# Fitting a minibinder to deoxycytidylate deaminase

A glycine sits partway along a surface helix of deoxycytidylate deaminase, leaving a dip among larger side chains. Our 73-residue minibinder lays two helices across this site. Every structure and change in binding here comes from computation, not experiment.

Target: MYFKTCPVANQLNSCPSYQREDILESAQYFMGVALLAAQRSRDPSTQVGACIVNEEKKIVGVGYNGMPNGCGDDTLPWRRSGDNPVETKYFYVCHAELNAIMNKNSADLKGCTIYVTLFPCNECSKLLIQAGIKNVIYLSDKYHDDEKTVASRWMLDLAGIPYQNSFVRMKAVG

Starting binder: LSEKFKKAILKAFKKIRKIVKEYLKENNLNSKEDKKEARQYIKQFKDVFKVFAGGDEDVIAELDAIDEDDDFL

Modelled complex:
């Protein structure tokens, strides 16, 4: 009834409960923050962003993949392959999820939702579980069949942590 | 807006378009309905990035120009 008595378009001055309904969807807003955060990554091949949101829909952590603080982005290697694994990025790079958790602006992350541009790897899934994340919303599942991603899904399933593709979630809701 | 921030906004929007296109391809979602839903989803991100652009009309025009390629998907 309240919604029916306050038309969106033309009753601003005569309807004290009027509200604008042409607004951004919150899920896409938070994923947009993650996408923009990824643009800060110096990784030339893979840029990932993450945005952690509490139950009150407040952002409490944002991260992107990068080298550890104080290690110098122009010192540690960014290449994906080489004769010696210590000359690749994989020994050093901190994932977006790790950095979002470590950058948190809250006492803890229990009950939070993480919006991440790439499905979390097995190491990051352990961090999400231990941090108390209750939901994972991801954009890309590029490595869906990779063994590390299979392990991620198994751990998240056992922990009772739902994970949803952002595009599929939008379709189900509306 | 700084030129670096303007570029970041545009790159982020191009990234989501590419991710959605790859999702449709990998899941064999090529019907007119699937593409319409994908365009609606992408448009929601265009609206988000227009907010991040803070009224910068050059960035807004660039976002619209990227989005008008209906054949991208």
């Amino acid at each position: 009834m309240y919604f029916k008595t306050c038309p969106v378009a033309n009753q601003l001055n005569s309807c004290p409960s009027y509200q604008r309904e042409d607004i951004l969807e919150s899920a896409q807003y938070f994923m947009g923050v993650a996408l923009l955060a990824a643009q800060r990554s110096r990784d030339p091949s893979t840029q990932v962003g993450a945005c952690i949101v509490n139950e009150e829909k407040k952002i409490v952590g944002v991260g992107y993949n990068g080298m550890p603080n104080g290690c110098g982005d122009d010192t540690l290697p960014w290449r994906r392959s080489g004769d010696n694994p210590v000359e690749t990025k994989y020994f050093y790079v901190c994932h977006a999820e790790l950095n979002a958790i470590m950058n948190k602006n809250s006492a803890d992350l229990k009950g939070c939702t993480i919006y991440v541009t790439l499905f979390p790897c097995n190491e990051c899934s352990k961090l999400l579980i231990q941090a108390g994340i209750k939901n994972v919303i991801y954009l890309s599942d590029k490595y869906h069949d990779d063994e590390k991603t299979v392990a991620s899904r198994w751990m998240l399933d056992l922990a009772g942590i739902p994970y949803q593709n952002s595009f599929v979630r939008m379709k189900a809701v509306g | 807006l700084s030129e670096k921030f303007k570029k970041a906004i545009l790159k982020a929007f191009k990234k989501i378009r590419k991710i959605v296109k790859e999702y449709l391809k990998e899941n064999n979602l090529n019907s007119k309905e699937d593409k319409k839903e994908a365009r609606q989803y992408i448009k929601q991100f265009k609206d988000v990035f227009k907010v991040f652009a803070g009224g910068d009309e050059d960035v807004i025009a660039e976002l619209d120009a990227i989005d008008e390629d209906d054949d991208f998907l």

That glycine is the target's G32. Each mutant is built on, and compared with, the best design so far: the incumbent.

## Around target Q28 and F167

Plainly put, is Y41->F, in the binder's second helix, predicted to help or harm binding?

Result: It helps. Tyrosine packs against target Q28, L139, S166, F167 and M170 and hydrogen-bonds to S166. Phenylalanine gives up the bond but keeps all five neighbours, so this largely greasy pocket may prefer a ring with no hydroxyl to bury. This mutant becomes the incumbent.

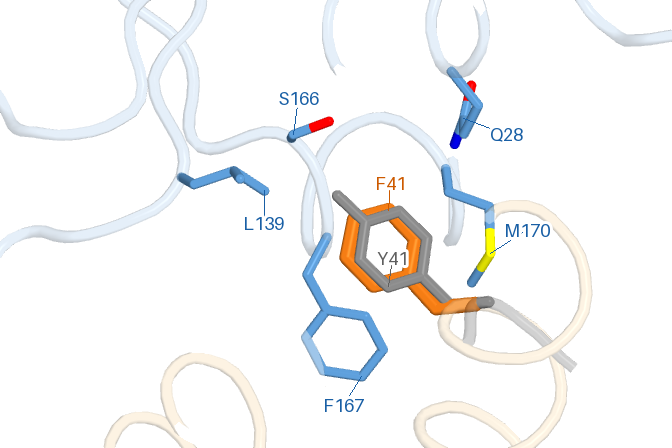
Y41->F beside target Q28, L139, S166, F167 and M170, with the old side chain gray, the new one orange and target residues blue. In every panel, a dashed line is a polar contact in that particular model; a bond that most other predictions lack is treated as absent in the text.

Say we engineer Y23->E + Q44->M, one swap in each helix: does the model show gain, loss or no real change?

Result: A large loss. Binder position 23 trades packing on target F167 for hydrogen bonds to N165 and the D141 backbone, while position 44 loses its hydrogen bond to target Q28 and its contact with M170. Either swap could be responsible.

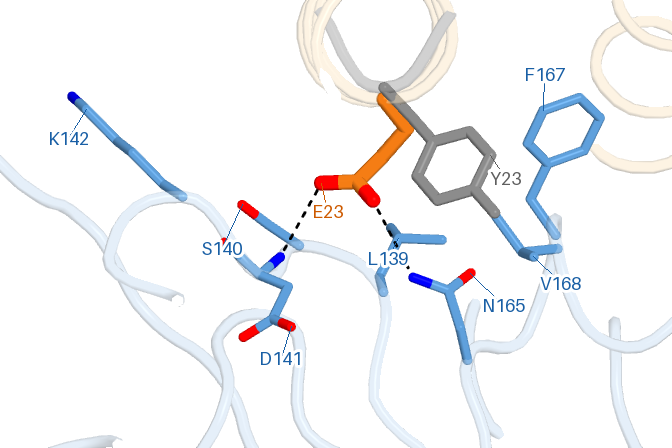
Y23->E near target D141, N165 and F167.

What affinity change is expected for E37->Y + F45->H, both in the second helix?

Result: A large decrease. Tyrosine at 37 still touches target F167 but forfeits glutamate's salt bridge to K171. Binder F45 spans target Q28, M31, G32 and L35, whereas histidine reaches only Q28. Both a charge pair and hydrophobic packing disappear, and this mutant cannot separate their costs.

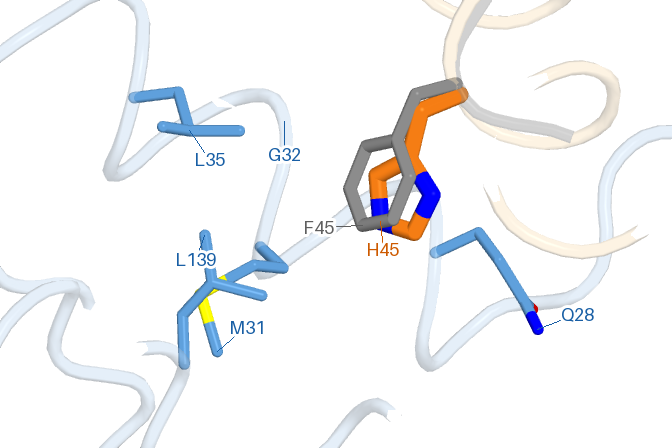
F45->H near target Q28, M31, G32 and L35.

## Along the target's G32 helix

Is A12->I + F45->D predicted to help or harm?

Result: It harms greatly, and the model cannot place the binder reliably. Isoleucine adds bulk where the first helix's A12 rests on target L35, and aspartate brings charge to the greasy patch under binder F45. Crowding or charge burial could be at fault.

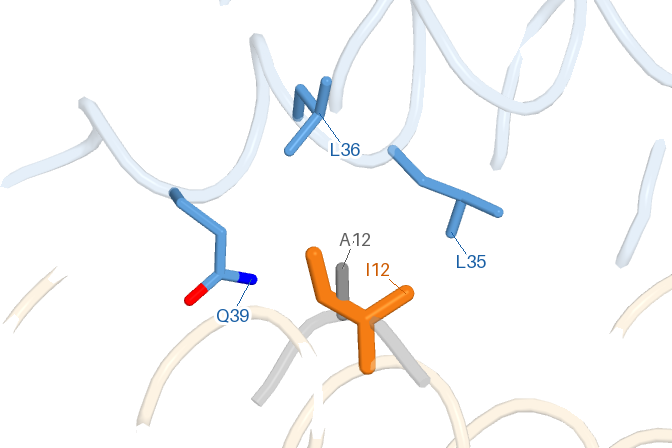
A12->I near target L35, L36 and Q39.

Suppose we make Q44->M alone: a computed gain, a loss or no real change?

Result: A loss. Methionine packs on target Q28 and M170 as glutamine does, but cannot replace the amide's hydrogen bond to Q28. Binder F41 also loses touch with Q28, suggesting that the bond holds this side chain in position.

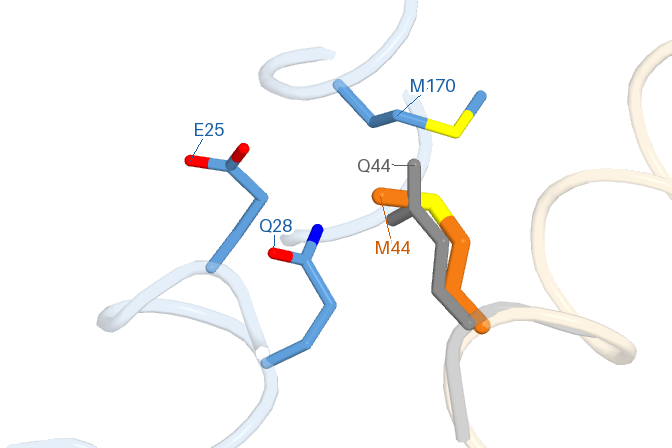
Q44->M near target E25, Q28 and M170.

How should we expect affinity to change with F45->W + F52->A?

Result: A steep decrease, with no trustworthy bound arrangement. Tryptophan may be too large for binder F45's place over target G32. Alanine removes the ring that, further along the second helix, covers target Y29, G32, V33 and L36. Their separate effects are unknown.

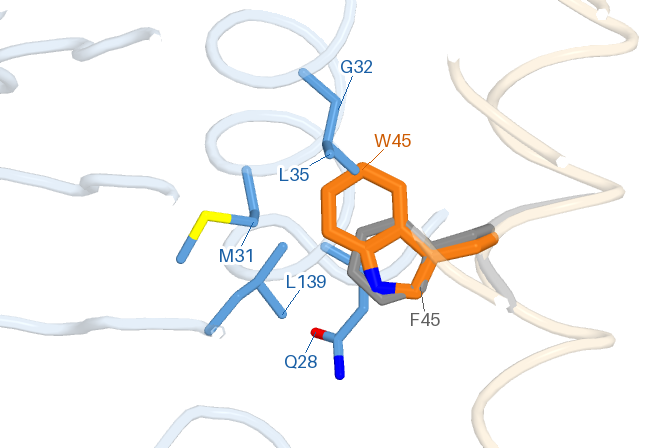
F45->W, laid onto the incumbent's pose, near target Q28, M31, G32 and L35.

## From target F167 across to Q39

Does Y23->E by itself help or harm predicted binding?

Result: It harms. Glutamate again bonds to target N165 and the D141 backbone while leaving F167, and binder E37 loses its packing on F167 and K171. The new bonds apparently do not repay the lost aromatic contact, perhaps because a carboxylate is costly to pull out of water.

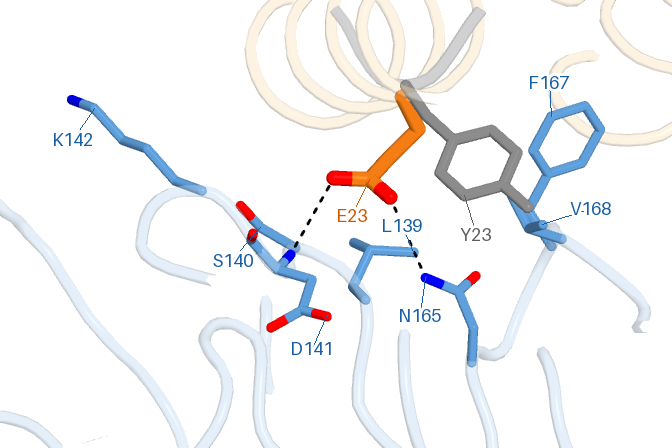
Y23->E near target D141, N165, F167 and V168.

Say we introduce K11->R + F41->Y: is the forecast gain, loss or no real change?

Result: Loss. In the first helix, lysine only grazes target Q39, while arginine hydrogen-bonds to it. Tyrosine restores the bond to target S166, and binder Q44 loses contact with M170. Reversing the earlier favourable swap at 41 is the likely cost, though arginine's own effect is untested.

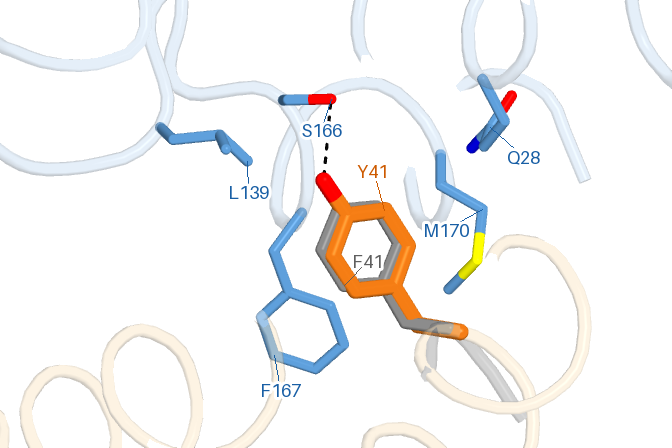
F41->Y near target Q28, L139, S166, F167 and M170.

What is the expected affinity change for F45->H alone?

Result: A large decrease. Histidine keeps target Q28 but lets go of M31, G32 and L35, and binder F41 loses Q28. A smaller, more polar ring seems a poor cover for this hydrophobic dip, and it needs no second swap to do the damage.

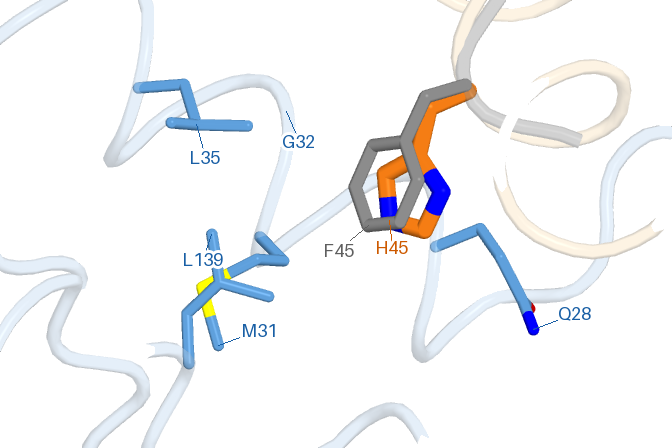
F45->H against target Q28, M31, G32 and L35.

Would K11->N + E37->D help or harm, by prediction?

Result: It helps. Asparagine turns a glancing contact with target Q39 into a hydrogen bond. Aspartate still packs on target F167 and K171, though without the salt bridge, and binder I16 regains contact with L35. Shorter side chains may lose less freedom on binding, but neither swap can be credited alone. Both join F41 in the new incumbent.

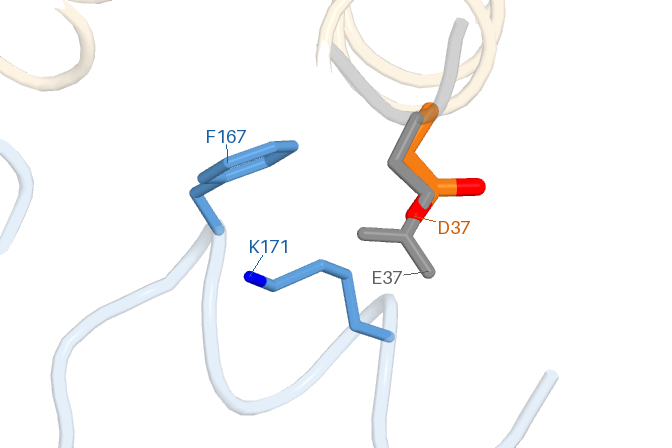
E37->D beside target F167 and K171.

## Beside target Q28 and L35

Say we put Q44->M into this incumbent: modelled gain, loss or no real change?

Result: Loss. Methionine adds contact with target E25, but the hydrogen bond to Q28 goes, as does binder F41's packing there. The extra contact seems a poor substitute for a polar partner.

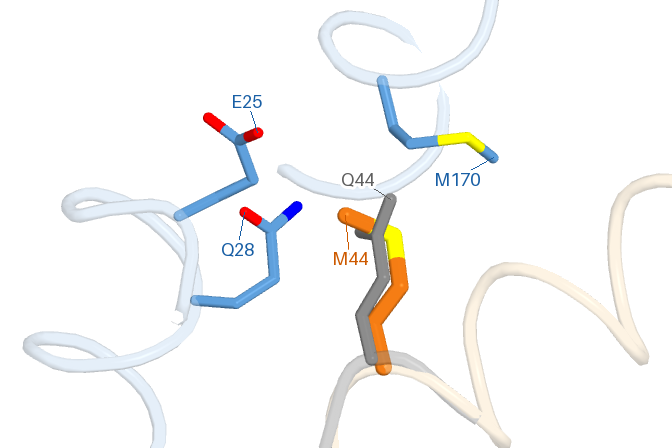
Q44->M beside target E25, Q28 and M170.

What affinity change is expected from K15->Q, in the first helix?

Result: None to speak of. Lysine just brushes target L35, while glutamine packs on it and hydrogen-bonds to the backbone of target Q47. These added contacts do not explain the flat outcome, and the incumbent keeps K15.

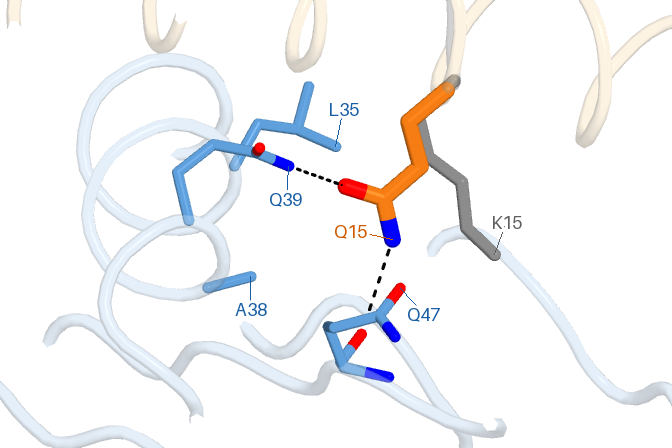
K15->Q near target L35, Q39 and Q47.

In this background, is F45->H predicted to help or harm?

Result: It harms badly. The packing on target M31, G32 and L35 vanishes again, leaving only Q28. The swaps at binder positions 11 and 37 evidently cannot make up for it.

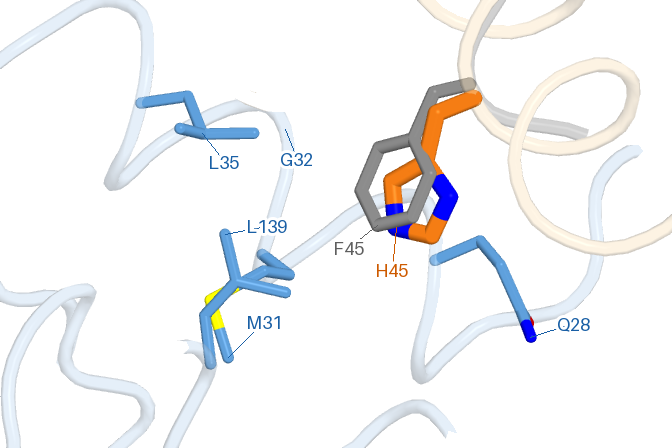
F45->H beside target Q28, M31, G32 and L35.

Suppose we combine Q40->E + Q44->M, a helical turn apart: computed gain, loss or no real change?

Result: Loss. Binder Q40 only skims target M170, and glutamate makes no lasting contact. Methionine again lacks the bond to target Q28. Since Q44->M falls short alone, it could account for this outcome.

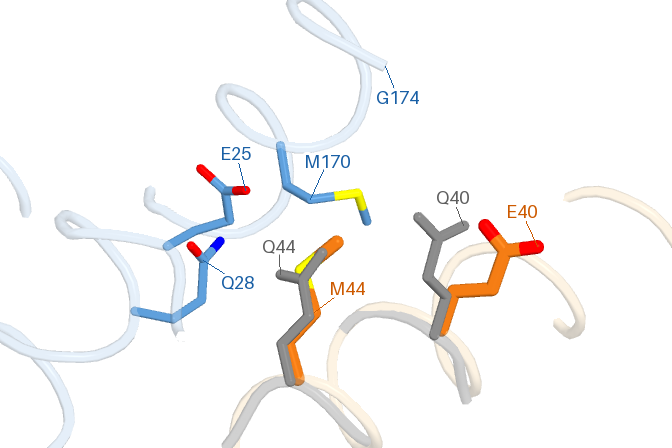
Q40->E + Q44->M near target E25, Q28 and M170.

What should we expect of affinity with F49->E, in the second helix?

Result: A large decrease, with no dependable placement of the binder. Phenylalanine lies on target G32 and L35, where a carboxylate would probably shed water without finding a positive partner.

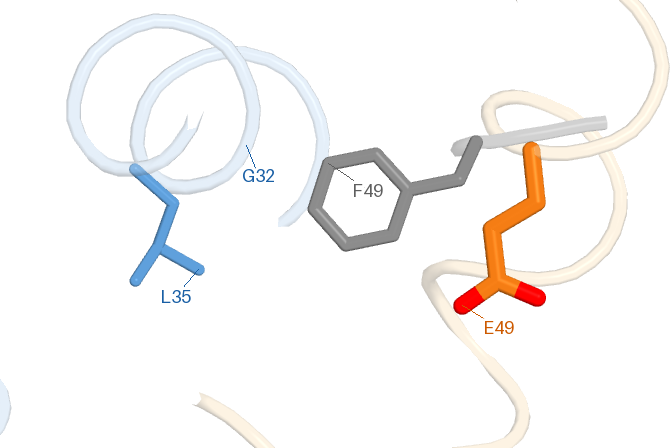
F49->E, laid onto the incumbent's pose, near target G32 and L35.

## The whole interface

The best design carries K11->N + E37->D + Y41->F. It is predicted to bind far better than the start, with a confidently modelled interface.

Final binder: LSEKFKKAILNAFKKIRKIVKEYLKENNLNSKEDKKDARQFIKQFKDVFKVFAGGDEDVIAELDAIDEDDDFL

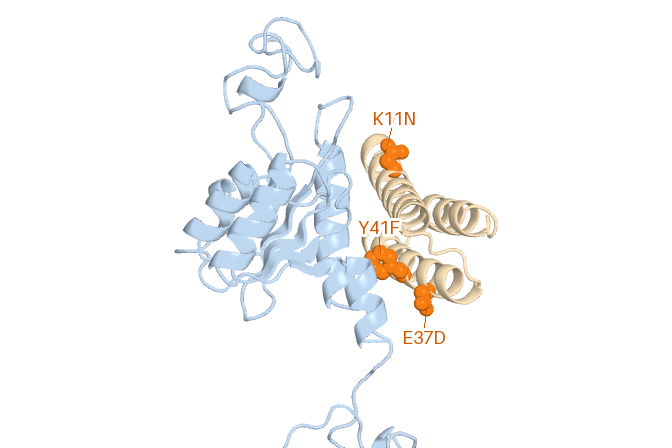
The final complex, with the target pale blue, the binder pale orange and the changed side chains as orange spheres.

The predictions favour a hydrophobic core over target G32 and L35, carried by binder F45 and F49. F52 extends that surface, though it is never swapped alone. Toward target F167, they prefer phenylalanine to tyrosine at binder position 41, and tyrosine to glutamate at 23. Among polar contacts, they favour binder Q44's amide against target Q28 and, as a pair, the short N11 and D37 beside target Q39 and K171.

Avoid histidine at 45, charge in the core and methionine at 44. Do not assume that another hydrogen bond improves predicted binding, especially when it costs hydrophobic packing.